User: How does this starting minibinder sit on its target, the desulfoferrodoxin homolog from Methanothermobacter thermautotrophicus?

Target: MTETNQIFRCNVCGNIVEVLNPGAGQLVCCNQPMELLVARRTDVGPEKHVPVVEETGTGIRVKVGEVPHPMEENHHIQWIEVIAGDMVYRKDLNPGDNPEAEFPVEMASDFMVRIYCNIHGLWY

Binder: GKFRFKSAENQFLFFMQRLRNAKKKVDPENKKKIEKLMKQLDDIYDKYPGDPEKKEKFRKELYDLYDKFVKDNPDIEYLRRLQ

This is the structural model for those sequences.
Amino acid sequence: MTETNQIFRCNVCGNIVEVLNPGAGQLVCCNQPMELLVARRTDVGPEKHVPVVEETGTGIRVKVGEVPHPMEENHHIQWIEVIAGDMVYRKDLNPGDNPEAEFPVEMASDFMVRIYCNIHGLWY
Amino acid sequence: GKFRFKSAENQFLFFMQRLRNAKKKVDPENKKKIEKLMKQLDDIYDKYPGDPEKKEKFRKELYDLYDKFVKDNPDIEYLRRLQ
């Protein structure tokens, strides 16, 4: 069974999917179950993965992380995602970009942030 | 206020991120209280990972604990604005 916004990855081919509508079935890719990615919830790893949120004049800025994460071809933040009520915002990032993005989301509103590192997975 | 996250996991992540931000804005005594709540929420989350049939019980347990904390600590103004 799945839940909305769960992220699954195929460890054979690298396909990544986000669930829009939850279902009773099992997600399969390359003849095996896809891995449910669980966001890391501790600062055990480098200070470069936990997102930091700042208020701007027009919304928020999400930075990854307190120390900027590398943005190299083989090791970078692939996207920053903000889930706010009935809206999901995603900013795709490329090697060479700064590991940050701005979103039109009020700092005082209800939102949560996730980021994906192509090496170290999903973080909050 | 009502929390508008469709999944129990997103509800948990929202609470944890809010508490993390509040922790940066308070005195050391309130910082310790927030850290204790974060540990309690984490322990609840570990008991019910990925079980859709227990989703509403899990959400209620998280919400009741968070809501009680906010009500018991009115001096932490950042958390009050979320209601």

Expert: All structures and binding effects here are computed, and nothing is measured. The binder's first helix lays Leu13, Phe14, Met16 and Gln17 across target residues Asp110 to Arg114 and Tyr124. Binder Phe5, in the preceding loop, covers target Ile83, while Asp42 and Asp46 on helix 2 form salt bridges with target Arg41.

User: What does Phe12→Tyr + Arg18→Ser + Lys55→His do to the binder?

Expert: The predicted effect is slightly negative, so the start remains the parent, the best design so far. Tyr12 and His55 hydrogen-bond to target Tyr124 and Glu3, respectively, but Ser18 makes no lasting contact and binder Asp46 loses its salt bridge.

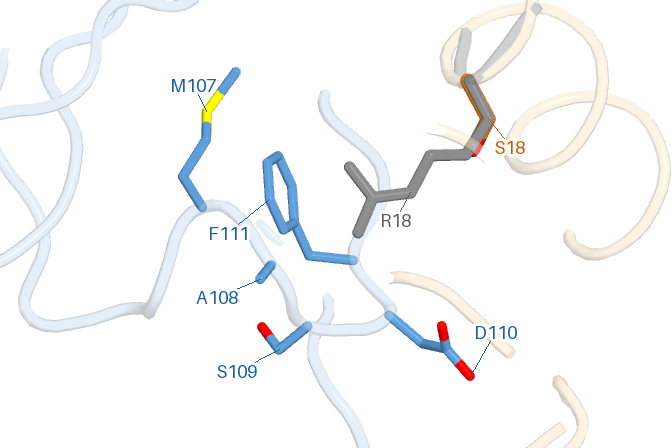
Arg18→Ser near target Met107 to Phe111, with the old side chain gray, the new orange and target residues blue. Here and below, any dashes link polar atoms that lie close in one sampled model; the text counts only contacts that most of the models share.

User: And Glu9→Tyr + Asn10→Leu + Phe14→Tyr?

Expert: This underperforms in silico. On helix 1, Tyr9 hydrogen-bonds to target Arg114 and Tyr14 to target Asp110, but Leu10 cannot keep asparagine's bond to target Asn5. The binder shifts, perhaps to accommodate the larger side chains.

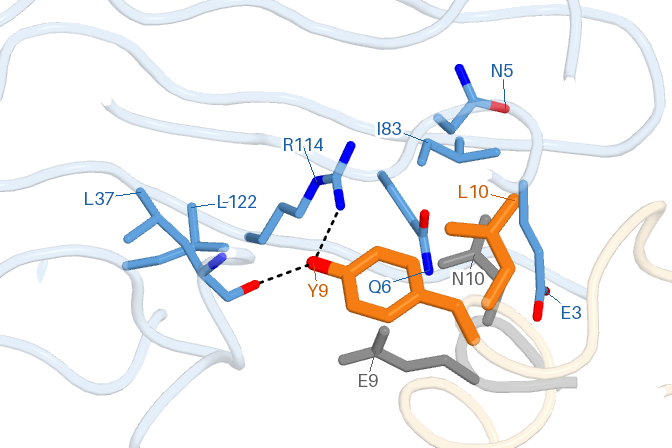
Glu9→Tyr + Asn10→Leu near target Asn5, Ile83 and Arg114.

User: What about Asn10→Trp + Phe14→Tyr + Asp46→His?

Expert: The calculation strongly disfavors it and gives no reliable placement. Tryptophan is much bulkier than asparagine and may crowd target Asn5, but that explanation is a guess.

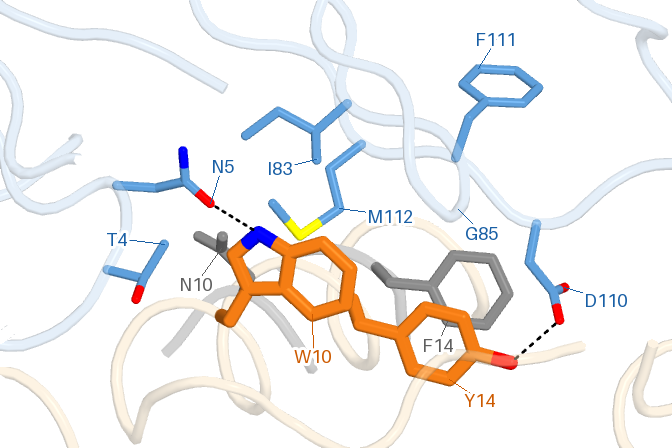
Asn10→Trp + Phe14→Tyr with target Asn5, Asp110 and Phe111.

User: How does Asn10→Leu + Asp46→Glu + Lys55→Ala fare?

Expert: It scores about level with the parent, which stays. Leu10 trades a hydrogen bond for packing against target Asn5, Ile83 and Met112, possibly an even exchange. Glu46, still acidic, preserves the bridge to target Arg41.

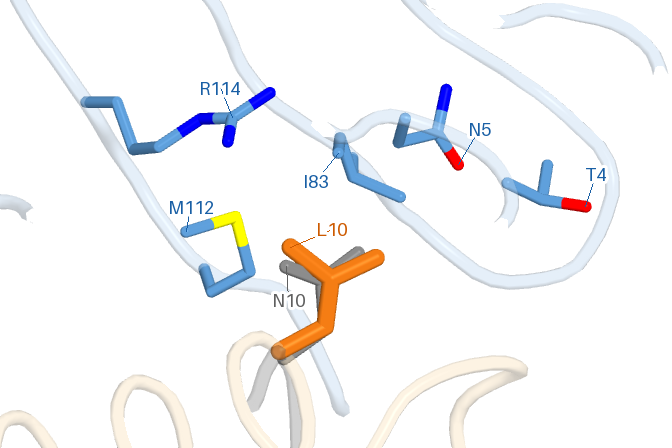
Asn10→Leu beside target Asn5, Ile83 and Met112.

User: And Phe5→Tyr + Gln17→Arg + Asp46→Glu?

Expert: It is predicted to bind far more weakly, with no dependable structure. Glu46 is tolerated in the previous round, so a likelier suspect is Arg17, which puts a charge where glutamine lies against the target's nonpolar Met112 and Val113.

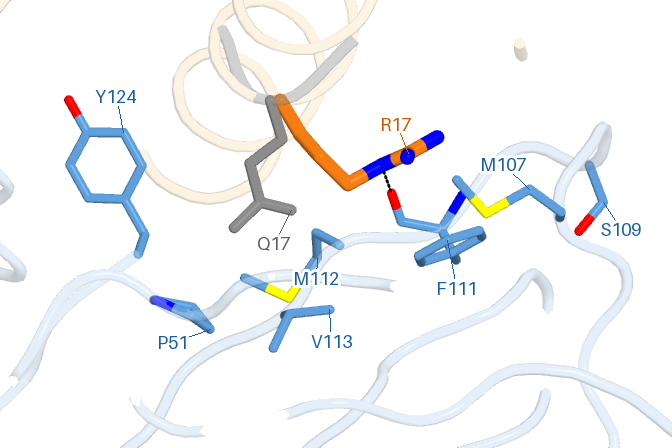
Gln17→Arg near target Met112 and Val113.

User: What of Phe5→Pro + Gln17→Asn + Tyr45→Gln?

Expert: This is far inferior by the score, and its position on the target is uncertain. Two aromatic rings disappear, and rigid proline may distort the loop leading into helix 1, though no replacement can be blamed individually.

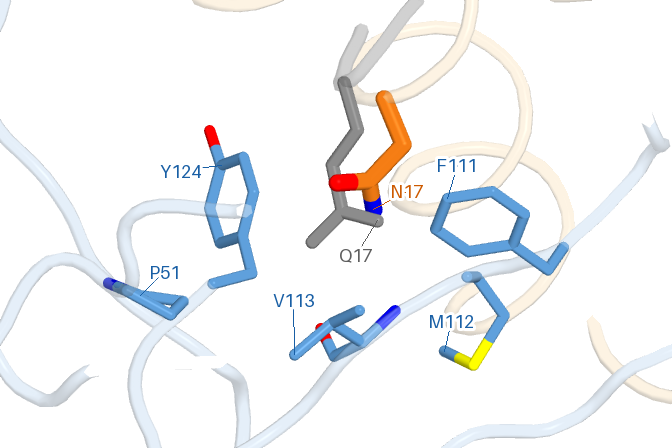
Gln17→Asn near target Phe111 and Val113.

User: And Phe3→Tyr + Pro52→Ser + Leu82→Phe?

Expert: The predicted effect is positive, and this becomes the parent. On helix 4, Phe82 rests against target Ala108, which leucine only grazes, so the broader ring may help. In the loops, Tyr3 has no stable contact and Ser52 eases away from target Met1. Binder Asp46 loses its bridge, suggesting that pairing is dispensable.

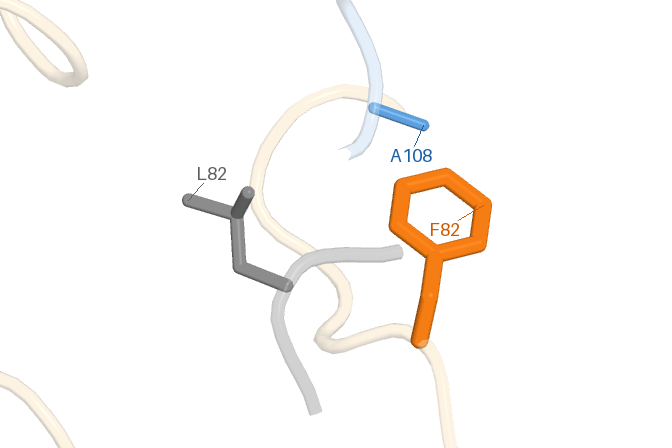
Leu82→Phe beside target Ala108, with the old binder overlaid on the new pose.

User: What happens with Asn10→Thr + Tyr45→Arg + Leu65→Ala?

Expert: It outperforms the parent in silico, and all three carry forward. Long, flexible Arg45 reaches from helix 2 to hydrogen-bond with the backbone of target Ala39, whereas tyrosine has no steady partner. Thr10 gives up the bond to target Asn5, and Ala65 lies off the interface. Binder Ala8 gains a backbone bond to target Glu3, and binder Arg18 pairs with target Asp110, so the benefit may be distributed.

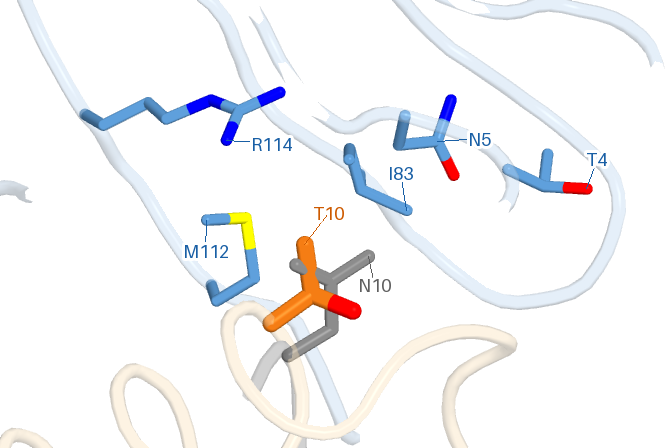
Asn10→Thr near target Asn5 and Met112.

User: And Gln17→Asn + Lys55→Ser + Arg81→Lys?

Expert: The predicted effect is roughly neutral, so the parent stays. The shorter amide at 17 bonds to the target backbone at Phe111 instead of Val113. On helix 3, Ser55 bonds to target Glu3 instead of Met1 and Thr2. These look like comparable exchanges.

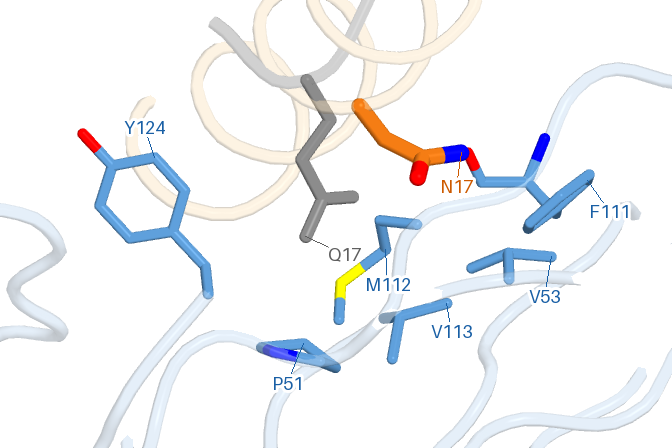
Gln17→Asn beside target Phe111 and Val113.

User: How about Phe5→Tyr + Gln17→Asn + Asp51→Asn?

Expert: The score hardly moves, and nothing is kept. Tyr5 leaves the target's hydrophobic Ile83, Phe111 and Met112. New contacts may compensate, including binder Asn51 against target Leu36 and binder Tyr3 against target Gly85 and Asp86.

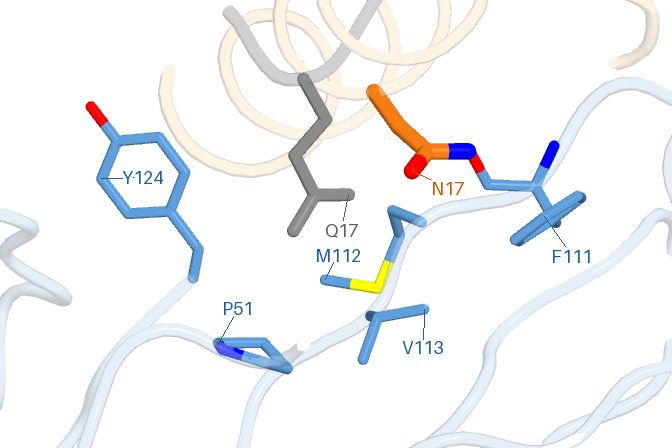
Gln17→Asn with target Phe111 and Met112.

User: What about Gln17→Lys + Arg18→Lys + Arg20→Tyr?

Expert: The predicted effect is strongly negative, with no trustworthy placement. The parent's three helix 1 residues bond to target Val113, Asp110 and Tyr124, respectively, and the replacements may fail to reproduce that polar geometry.

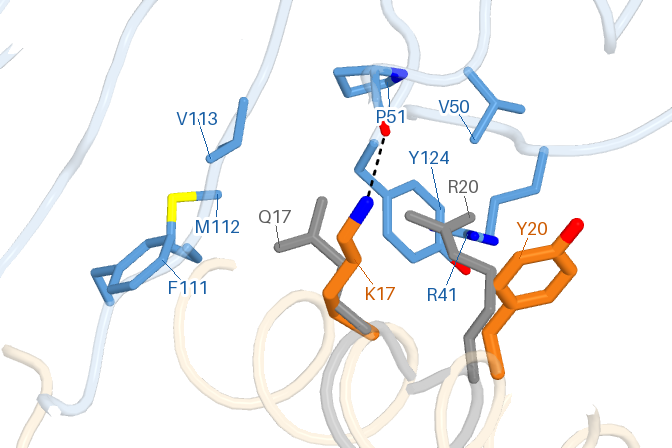
Gln17→Lys + Arg20→Tyr near target Val113 and Tyr124.

User: And Arg4→Asn + Phe5→Ala + Gln17→Asn?

Expert: Predicted binding is essentially unchanged, and the parent stays. The loop loses both its salt bridge to target Asp110 and its aromatic packing. Binder Phe14 picks up target Ile83 and Met112, perhaps standing in for Phe5, while Asn17 again hydrogen-bonds to the backbone of target Phe111.

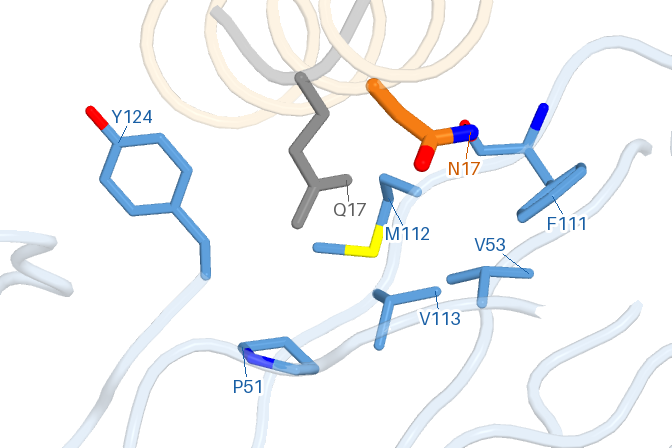
Gln17→Asn near target Phe111, Met112 and Val113.

User: What does Phe15→Gln + Asn21→Gln + Lys55→Ser do?

Expert: It is predicted to bind more tightly and becomes the parent. The longer Gln21 reaches target Met107 from helix 1, Ser55 bonds to target Glu3, and Gln15 has no lasting contact. Binder Phe14 takes over target Ile83 as Phe5 withdraws. Ser55 also appears in a neutral round, so it may not explain the gain alone.

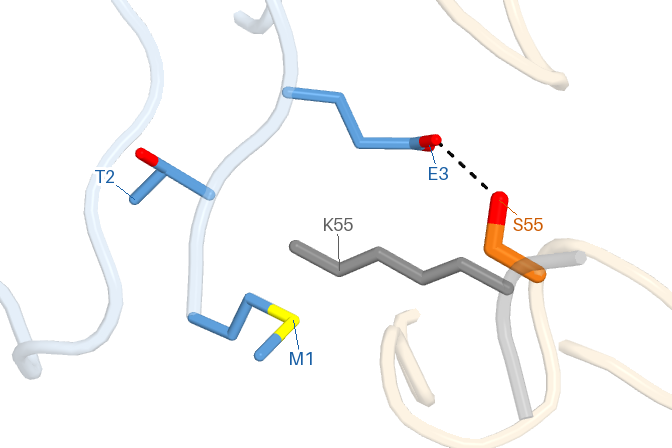
Lys55→Ser beside target Met1, Thr2 and Glu3.

User: And Lys6→Arg + Ser7→His + Tyr78→Asp?

Expert: The calculation disfavors it. His7 bonds to target Glu3 and Gln6, but both loop replacements lose their hold on target Thr4, which may matter more. Asp78 also drops tyrosine's glancing contact with target Met107 and Ala108.

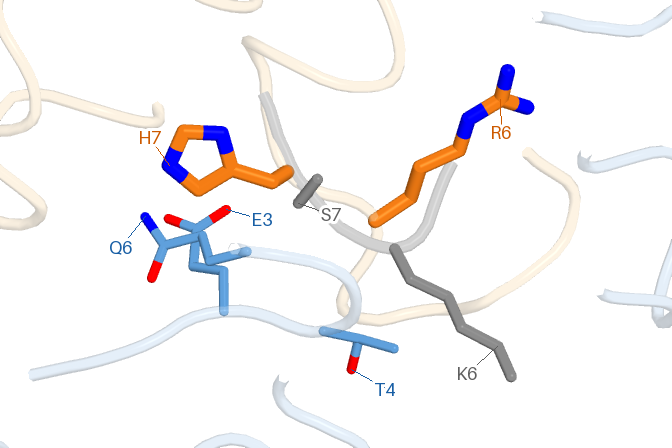
Ser7→His + Lys6→Arg near target Glu3, Thr4 and Gln6.

User: What about Ser7→Val + Ala8→Tyr + Phe82→His?

Expert: It underperforms badly in silico, leaving no credible structure. Valine lacks serine's hydroxyl, Tyr8 may crowd target Glu3, and His82 puts a smaller, more polar ring where phenylalanine meets target Asp110. Any could contribute.

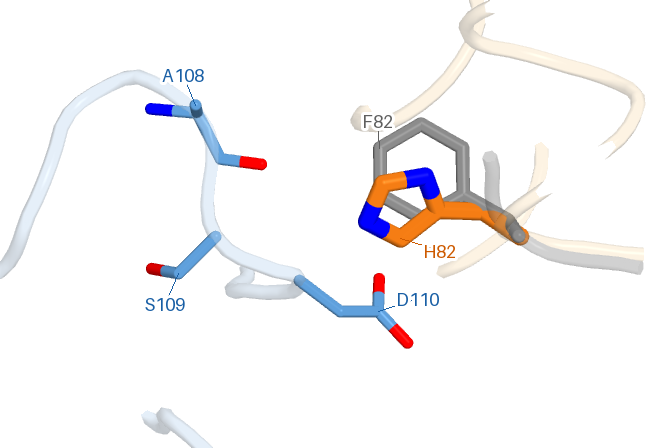
Phe82→His near target Ala108, Ser109 and Asp110.

User: And Gln17→Glu + Ser55→Lys + Phe82→Leu?

Expert: This is inferior by the score, despite a salt bridge from Lys55 to target Glu3. Leu82 only brushes target Asp110, and Glu17 holds a charge against target Phe111, plausibly at a cost in hydration.

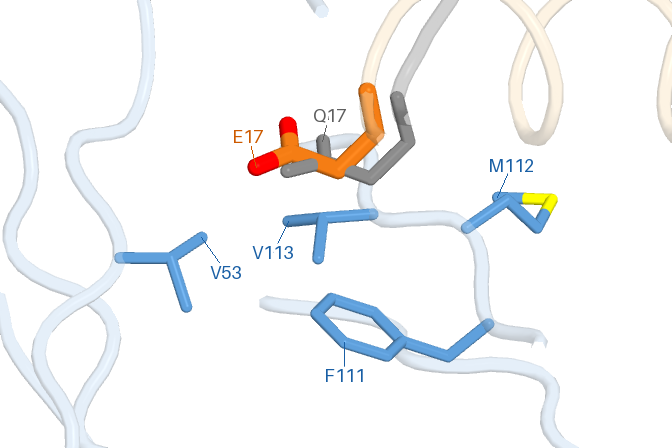
Gln17→Glu beside target Phe111 and Met112.

User: Which design is best overall?

Expert: The parent carrying Phe3→Tyr + Asn10→Thr + Phe15→Gln + Asn21→Gln + Tyr45→Arg + Pro52→Ser + Lys55→Ser + Leu65→Ala + Leu82→Phe is far superior to the start by the score, with a confidently predicted interface.

Its sequence: GKYRFKSAETQFLFQMQRLRQAKKKVDPENKKKIEKLMKQLDDIRDKYPGDSEKSEKFRKELYDAYDKFVKDNPDIEYLRRFQ

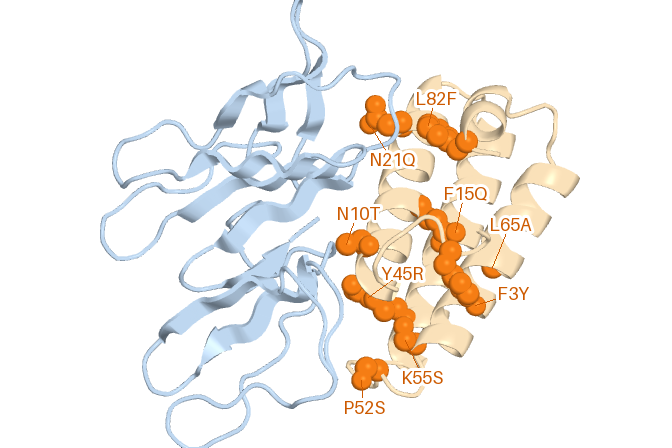
The final complex, with the target pale blue, the binder pale orange and changed side chains as orange spheres.

User: What does this target want from a binder?

Expert: The predictions favor a hydrophobic helix face, with binder Phe12, Leu13, Phe14 and Met16 covering target Ile83, Phe111, Met112 and Tyr124. Complementary charges surround it: binder Arg4 and Arg18 meet target Asp110, binder Asp42 meets target Arg41, and binder Arg59 meets target Glu3.

The most favored design has small residues at binder positions 7, 8, 10, 52 and 55 near the target's N-terminus, longer polar ones at 21 and 45, and phenylalanine at 82. A neutral amide suits position 17. The calculation disfavors combinations with a charge at 17, tyrosine at 14, or bulky rings at 7, 8 or 10, although replacements always come in groups, so each individual preference is an inference.